# Side-chain substitutions in a minibinder against a MarR family regulator

The target is a MarR family transcriptional regulator from Streptomyces.

Target sequence: MVTADDRERRAGPPHDPAPDLRSFAVHLRRTNGGVNRLVHAFAGAHGLHATDVRALAAVPDGEEPMTPSRLRAHPGLTSGAVTACPDRLERAGHVRRVRESADRRVVHLYYADGARAPARSQFRPLAEATEAARSRFAPEELSAALRSLTALNEELSRIR

Starting binder sequence: DDDDDRFFSLVFLAALSALVAAFDRFDGDDDDDGDDGSFSTFLSVLQQFQDLLDNIFQIFIQRRQQ

This is the structural model for those sequences.
Amino acid sequence: MVTADDRERRAGPPHDPAPDLRSFAVHLRRTNGGVNRLVHAFAGAHGLHATDVRALAAVPDGEEPMTPSRLRAHPGLTSGAVTACPDRLERAGHVRRVRESADRRVVHLYYADGARAPARSQFRPLAEATEAARSRFAPEELSAALRSLTALNEELSRIR
Amino acid sequence: DDDDDRFFSLVFLAALSALVAAFDRFDGDDDDDGDDGSFSTFLSVLQQFQDLLDNIFQIFIQRRQQ
């Protein structure tokens, strides 16, 4: 027989059960699909492939200015069926070609002045949705999340 | 395993926080649009976020199939 005190403790304020692994995986897939859809929408609006959007992130990589050859050969961009194309990025107004080396055959790639506004506009709703979701978590949960990431980075640093 | 699920949930929450922070820096007036560091960072974090989601999903699939 359960006492009234035991029953009251069991019926206390509701608390979410531990995360269900199946539900978590489903939500991860849905989230990834949503983000991927937004990247493809951005690319499609500008006559780009998703690989070109990945290449755009790499433009300032390295100690030397980016070149078309280095961009096409960039490690994160060579495994797909579609190769990143500096010409598509330039035509879309996202990068500009500059000849500033003593060797005039050398072309450097920089972000174009007009590259940021379309990206800002396209990805602002994602950022807003993400902040709205994040803001539902307690500060303690967010602190734990940061500590988990910090611990992971420390362990990864030791693998080399 | 419940401990593993909680760990990955926390990593995901940290990644969300990083994505928001990267966009806010990109969108903010404090960054010089001419230098573009924040734009590149946001695009990179977005890609890393997508890759993280896919990697975590694959880990969950492998665990259930073993």
């Amino acid at each position: 027989m359960v006492t009234a005190d035991d029953r009251e403790r069991r019926a206390g304020p509701p608390h979410d059960p531990a995360p269900d692994l199946r539900s978590f995986a489903v939500h991860l897939r849905r989230t990834n699909g949503g983000v991927n859809r937004l990247v493809h929408a951005f690319a499609g609006a500008h006559g780009l492939h998703a690989t070109d959007v990945r290449a755009l992130a790499a433009v300032p990589d390295g100690e030397e200015p980016m070149t078309p050859s280095r961009l096409r050969a960039h490690p994160g961009l060579t495994s797909g069926a579609v190769t990143a194309c500096p010409d598509r990025l330039e035509r879309a107004g996202h990068v500009r070609r500059v000849r500033e080396s003593a060797d005039r055959r050398v072309v450097h790639l920089y972000y174009a002045d007009g590259a940021r506004a379309p990206a800002r506009s396209q990805f602002r709703p994602l950022a807003e949705a993400t902040e709205a979701a994040r803001s539902r978590f307690a500060p303690e949960e967010l602190s734990a999340a940061l500590r988990s990431l910090t611990a992971l980075n420390e362990e990864l640093s030791r693998i080399r | 395993d419940d401990d593993d699920d909680r760990f990955f949930s926390l990593v995901f929450l940290a990644a969300l926080s990083a994505l928001v922070a990267a966009f806010d820096r990109f969108d903010g007036d404090d960054d010089d649009d001419g230098d573009d560091g924040s734009f590149s960072t946001f695009l990179s974090v977005l890609q890393q976020f997508q890759d993280l989601l896919d990697n975590i999903f694959q880990i969950f699939i492998q665990r259930r199939q073993q």

All structures and binding effects described here come from computation rather than measurement.

## The two helices and their connecting loop

If D27Y+L53E+F57R is tested, it should come out behind the starting sequence. In that parent, D27 of helix 1 forms salt bridges with target R120 and R124, while in helix 2 L53 rests against target T31 and N32, and F57 against target A25 and R29. The candidate cannot be placed reliably on the target. Removing an acid and charging two hydrophobic positions could each contribute, and the substitutions are not carried forward.

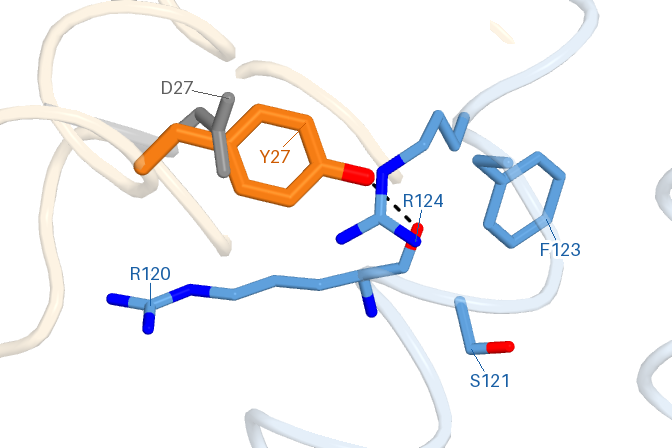
D27Y beside target R120, F123 and R124, with the old side chain in gray, the new one in orange and target residues in blue. These views use one predicted model apiece and draw its polar contacts as dashes; a bond that most other predictions lack is treated as absent in the text.

L10R can be thought of as neutral for predicted binding. L10, in helix 1, only grazes target E141 and A145, whereas arginine lies against target A144 and A145. Its long aliphatic stem may stand in for leucine at this peripheral site. The parent sequence is unchanged.

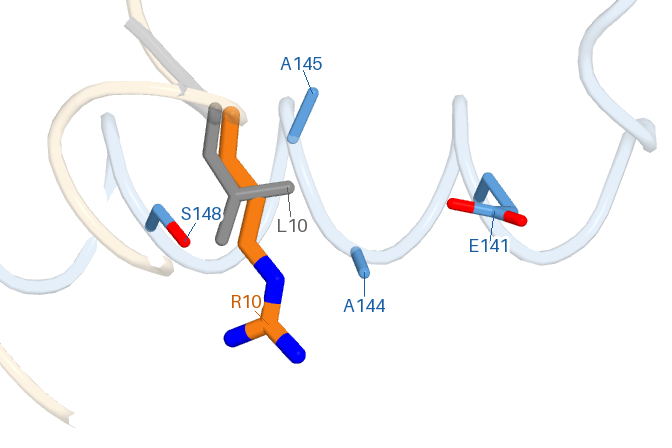
L10R near target E141, A144, A145 and S148.

Should F26L+D36N+F60M be adopted, the target is expected to be held more weakly. In the parent, F26 of helix 1 covers target R116, A119 and R120. In helix 2, D36 meets target Y111 and pairs with target R116, and F60 contacts target L21, F24, A25 and L28. Two rings and a charge disappear together, and without a dependable model of the complex their effects cannot be separated. The candidate is dropped.

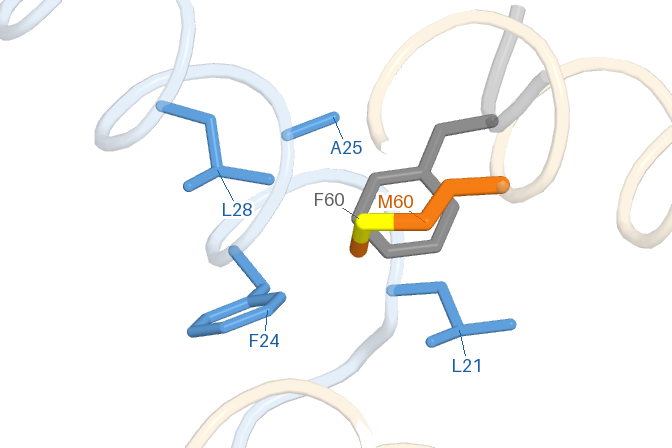
F60M near target L21, F24, A25 and L28.

Predicted binding by the D5L+Q47F+F57Y variant surpasses that of the parent sequence. Early in helix 1, D5 touches only target L21, but leucine also reaches target P19, D20 and F24. In helix 2, phenylalanine keeps the contact of Q47 with target R54 and adds target V39 and V53. Y57 stays against target A25 and R29 and gains a hydrogen bond to the latter. Better coverage of nonpolar surface is a plausible explanation, although no single substitution can be credited. This candidate becomes the parent.

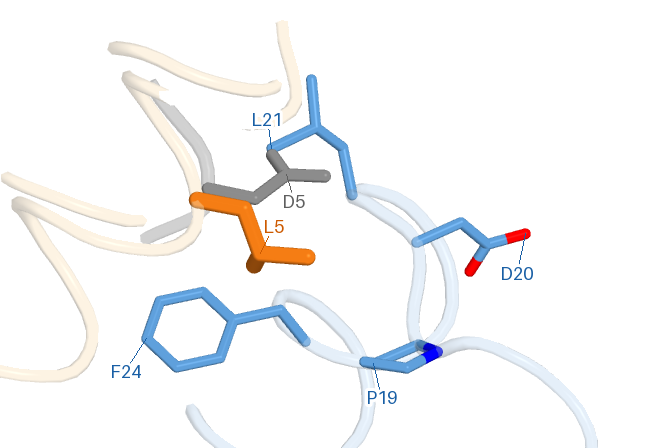
D5L near target P19, D20, L21 and F24.

With D29V+F39L+L46I+F60S, predicted binding goes up. Loop position 29 keeps its hydrogen bond to target R120, which is made through the backbone. In helix 2, L39 retains target Y111, A115 and R116 but gives up target L56 and A119. I46 stays on target F123 and exchanges target V35 for L126, while S60 only brushes the patch that F60 covered.

These losses do not explain a gain. Changes elsewhere may compensate: binder D31 forms a salt bridge with target R120, L19 meets target T130, and S40 regains a hydrogen bond to the backbone of target A57. All four substitutions are carried forward.

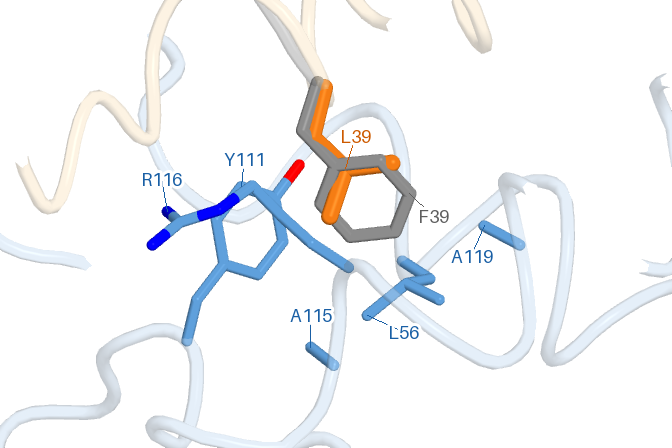
F39L near target L56, Y111, A115, R116 and A119.

## The body of helix 2

If L53Y is tested, it should come out far behind the parent sequence. L53 sits against target T31 and N32. Tyrosine keeps N32 but leaves T31 for target L28 and R29, and binder Q50 no longer rests against target N32. The ring is probably too bulky for this site and disturbs its neighbor, so leucine stays.

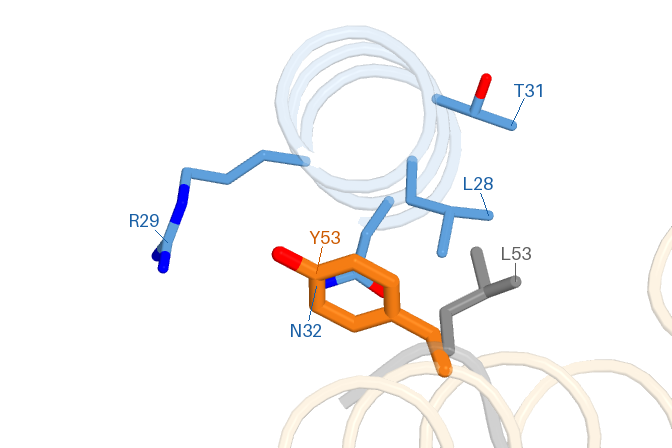
L53Y near target L28, R29, T31 and N32.

L43P is best regarded as a large downgrade to predicted binding. L43 contacts target L56 and A57, whereas proline reaches only A57. Proline also lacks the amide hydrogen that a helix needs, and distortion of helix 2 could explain why binder D36 loses target Y111. New contacts along helix 1 do not appear to compensate, and the substitution is discarded.

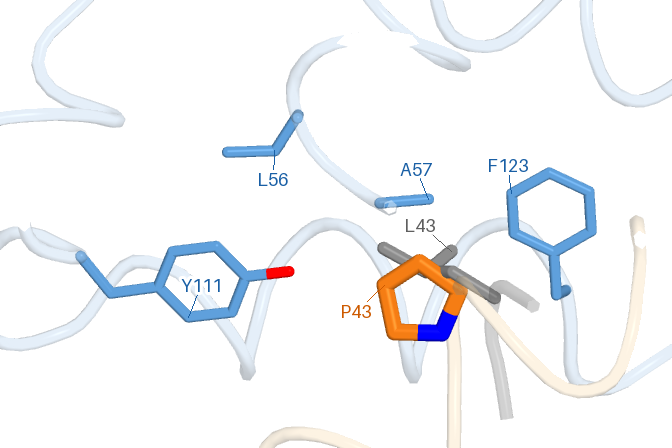
L43P near target L56, A57, Y111 and F123.

Should D36I+L39M+L43V+F47W be adopted, the modelled hold on the target will be much weaker. These positions line one face of helix 2, running from target Y111 and R116 past target L56 and A57 to target V39, V53 and R54. The candidate removes the D36 salt bridge, reshapes position 39, shortens 43 and enlarges 47. No trustworthy bound arrangement emerges, so the cause remains open, and the parent is retained.

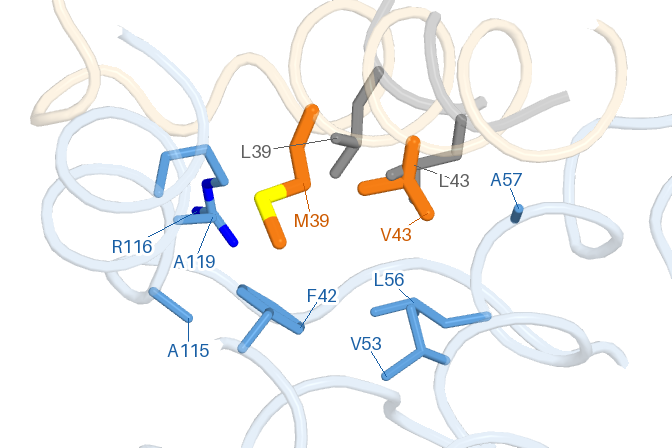
L39M+L43V among target residues including F42, V53, L56, A57, A115 and R116.

## The chain ends and the helical faces between them

Predicted binding by the L5I variant resembles that of the parent sequence. Isoleucine keeps target D20 and L21 but loses the contacts leucine makes with target P19 and F24, while binder Y57 picks up target L28. This end of helix 1 seems tolerant of side-chain shape. L5 remains.

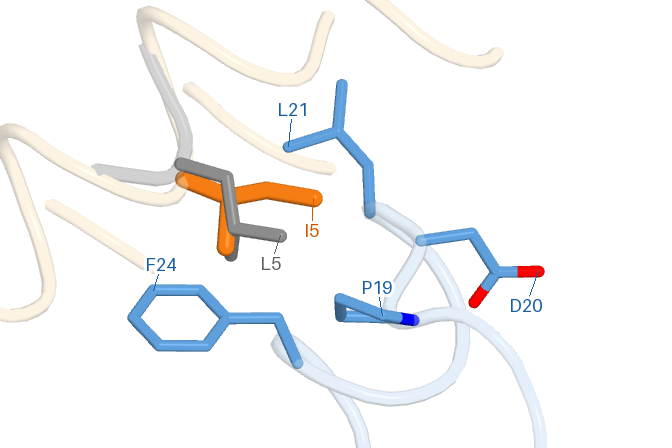
L5I near target P19, D20, L21 and F24.

With D27A+L39I+Q50N, predicted binding goes down sharply. In the parent, D27 pairs with target R120 and R124, L39 lies against target Y111, A115 and R116, and Q50 hydrogen-bonds to target N32 and N36. Alanine cannot form a salt bridge, isoleucine branches closer to the backbone, and asparagine may be too short to reach. These explanations stay tentative because the candidate has no reliable placement on the target. It is set aside.

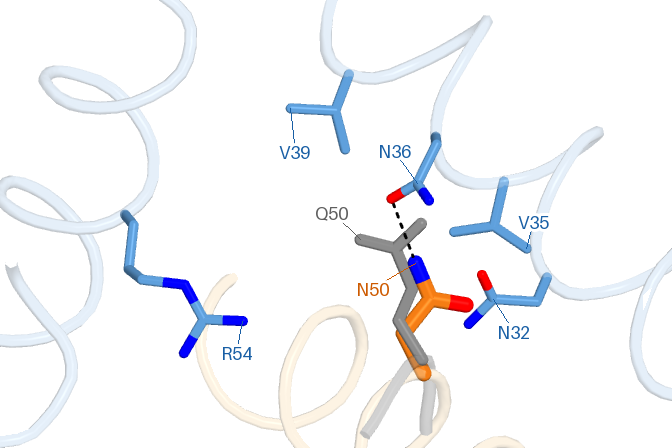
Q50N near target N32, V35, N36 and V39.

If D1I+L16I+Y57F is tested, it should come out level with the parent sequence. Terminal D1 skims target L21, and isoleucine makes no lasting contact there. In helix 1, I16 keeps target T130 and adds target R134. F57 stays against target A25 and R29 without the hydrogen bond of tyrosine, which suggests that the hydroxyl is dispensable, unless another change masks its loss. None of these is kept.

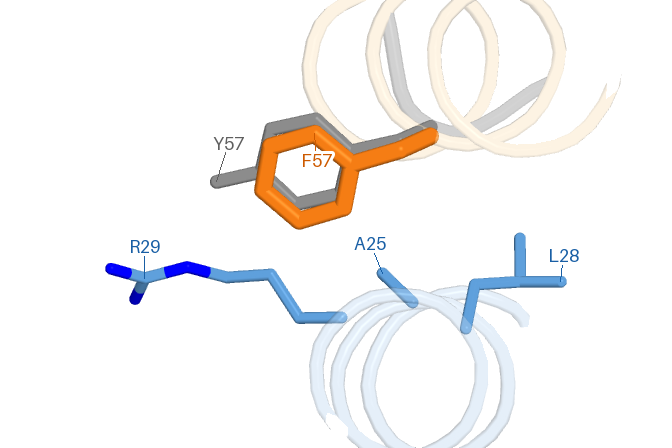
Y57F near target A25, L28 and R29.

R64L amounts to an upgrade to predicted binding. Near the end of helix 2, R64 places a positive charge close to target R22. Leucine instead settles against target L21 and R22. The gain probably combines relief of repulsion with a nonpolar contact, since the stem of an arginine offers a surface that leucine can use. This candidate becomes the parent.

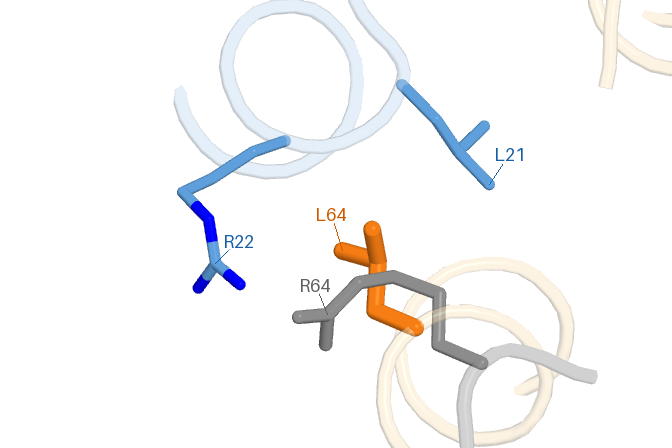
R64L beside target L21 and R22.

## Helix 1 and its neighbors

Should L19Y be adopted, the target is predicted to be held far more weakly. L19 lies against target L126 and T130, but tyrosine keeps only T130. Across the binder, L39 loses target R116 and F49 loses target V35, although F7, F23 and F26 gain contacts. The larger ring may therefore shift how both helices sit. Leucine is retained.

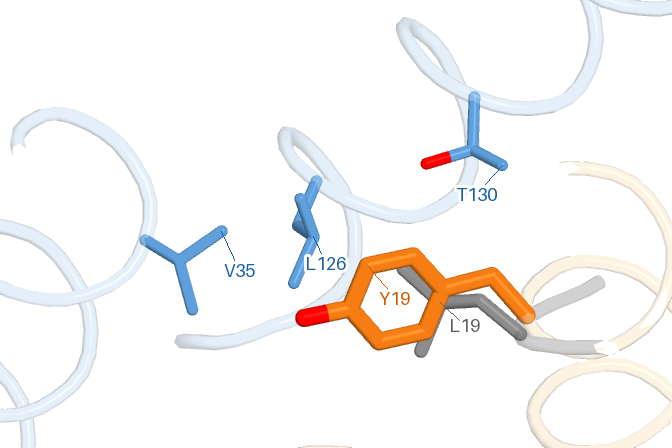
L19Y near target V35, L126 and T130.

Predicted binding by the L13G+L16V+V29L+L64A variant trails that of the parent sequence by a wide margin. L13 fills a site formed by target F137, E141, L142 and A145, where glycine retains only a faint contact with A145. V16 trades target T130 for R134, L29 loses the backbone hydrogen bond to target R120, and A64 still touches target L21 and R22. Glycine is a likely contributor because it empties a hydrophobic site and favors helices poorly, but its effect is not isolated. The candidate is rejected.

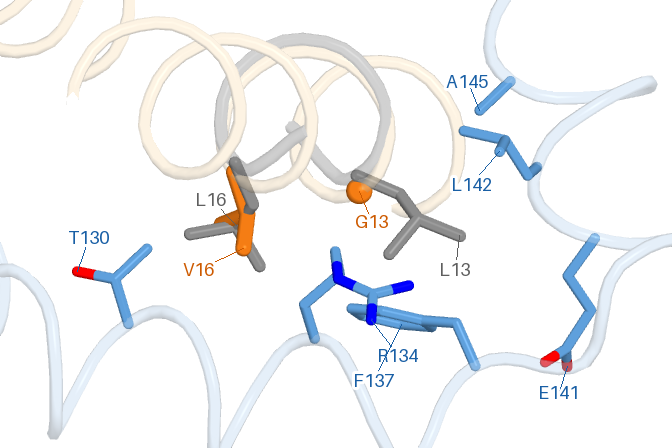
L13G+L16V near target T130, R134, F137, E141, L142 and A145.

With F42M, predicted binding goes up. F42, in helix 2, rests against target F123, while methionine makes only glancing contact with target A119 and F123, so direct contact does not explain the result. The backbones of binder F26 and V29 gain hydrogen bonds to target R116, and F23 reaches target L126. Meanwhile L19 leaves target L126, and F23 and D27 lose target R124. The flexible methionine may let the end of helix 1 and the loop settle more favorably. M42 is carried forward.

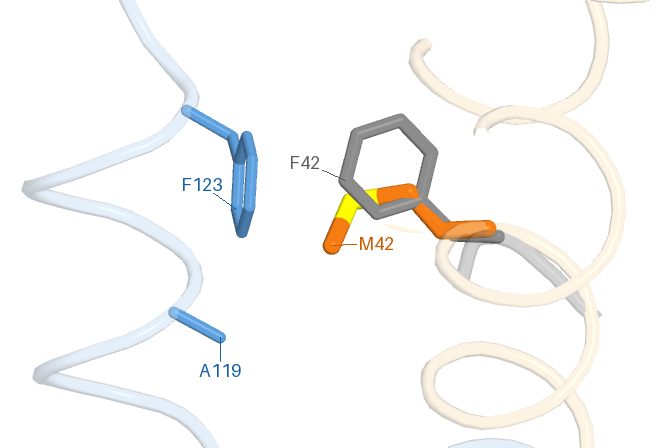
F42M near target A119 and F123.

If D3E is tested, it should come out even with the parent sequence. Neither residue makes a persistent contact with the target from the start of helix 1, and the charge is conserved, so little change is to be expected. D3 stays.

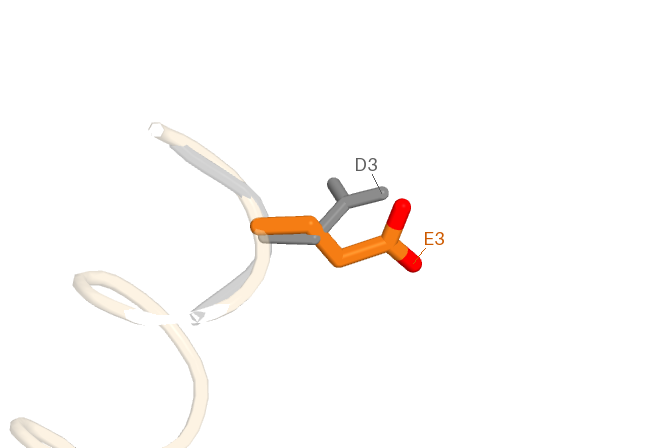
D3E, with no target residue close enough to be drawn.

D1N+L10R+F23L can be thought of as neutral for predicted binding. Position 1 still only grazes target L21. R10 keeps target A144 but loses A145, and L23 preserves the contacts of F23 with target L126 and A127 while adding T130. Binder D27 recovers its salt bridge to target R124, whereas F26 and V29 lose their backbone hydrogen bonds to target R116. These exchanges may cancel, and the parent is unchanged.

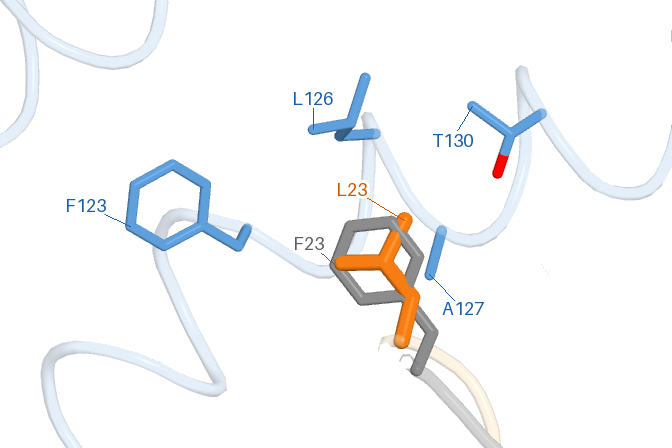
F23L near target F123, L126, A127 and T130.

Should F26L be adopted alone, the target is expected to be held more weakly. At the end of helix 1, F26 lies against target R116 and R120, and its backbone hydrogen-bonds to both. Leucine retains only the bond to R120, and binder V29 also loses its hold on target R116. The flat ring probably helps position these arginines. This fits the predicted loss with F26L+D36N+F60M, and phenylalanine is kept.

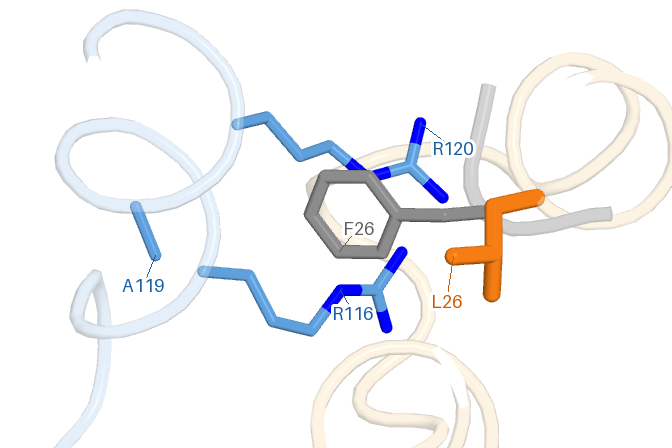
F26L near target R116, A119 and R120.

Predicted binding by the single F23L variant resembles that of the parent sequence. Leucine again keeps target L126 and A127 and adds T130. Binder V29 loses its bonds to target R116 and R120, but G37 gains a backbone hydrogen bond to target R116, S38 bonds to target D61, and L39 reaches target L56. Position 23 apparently accepts an aliphatic residue as readily as a ring. F23 remains.

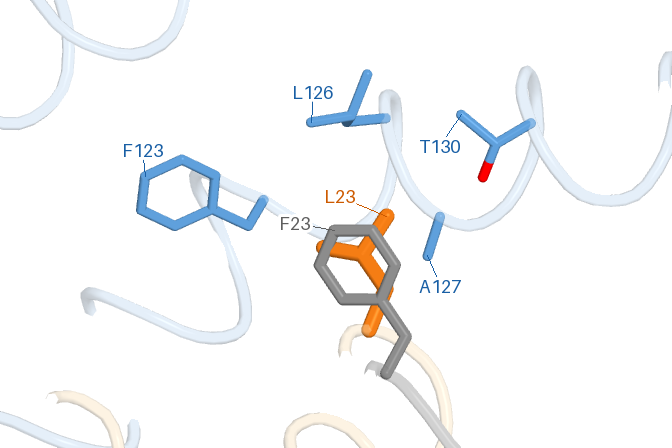
F23L as a single substitution near target F123, L126, A127 and T130.

## The interface as a whole

The best design overall is the F42M candidate, which carries D5L+D29V+F39L+F42M+L46I+Q47F+F57Y+F60S+R64L. It is predicted to bind far better than the starting sequence, and its interface is modelled with confidence.

Final binder sequence: DDDDLRFFSLVFLAALSALVAAFDRFDGVDDDDGDDGSLSTMLSVIFQFQDLLDNIYQISIQRLQQ

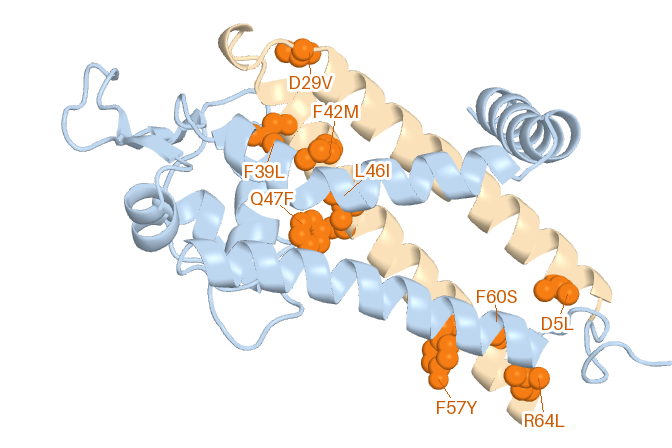
The final complex, with the target in pale blue, the binder in pale orange and side chains that differ from the start as orange spheres.

The predictions favor a largely hydrophobic face on both helices. The clearest preferences are for leucine at binder position 19 beside target T130, at 43 beside target L56 and A57, and at 53 beside target T31 and N32. Binder L13 against target F137 and L142, I46 against target F123 and L126, and F47 against target V39 and V53 extend this face, although their support comes from combined substitutions. Around target L21 and R22, the models favor leucine or isoleucine at binder position 5 and leucine at 64. Methionine is preferred to phenylalanine at 42.

Near target R116 and R120, the predictions favor an aromatic ring at binder position 26, with loop backbone groups and the acids D27 and D31 providing polar partners. Binder Q50 and D51 add polar contacts with target N32 and R54, respectively. Binder positions 1, 3, 10 and 23 tolerate the alternatives tried, and 57 appears to accept phenylalanine or tyrosine.

The models disfavor tyrosine at binder positions 19 and 53, proline at 43, leucine at 26, and a positive charge facing target R22. Less conclusively, they argue against glycine at binder position 13 and against removing the acids at 27 and 36.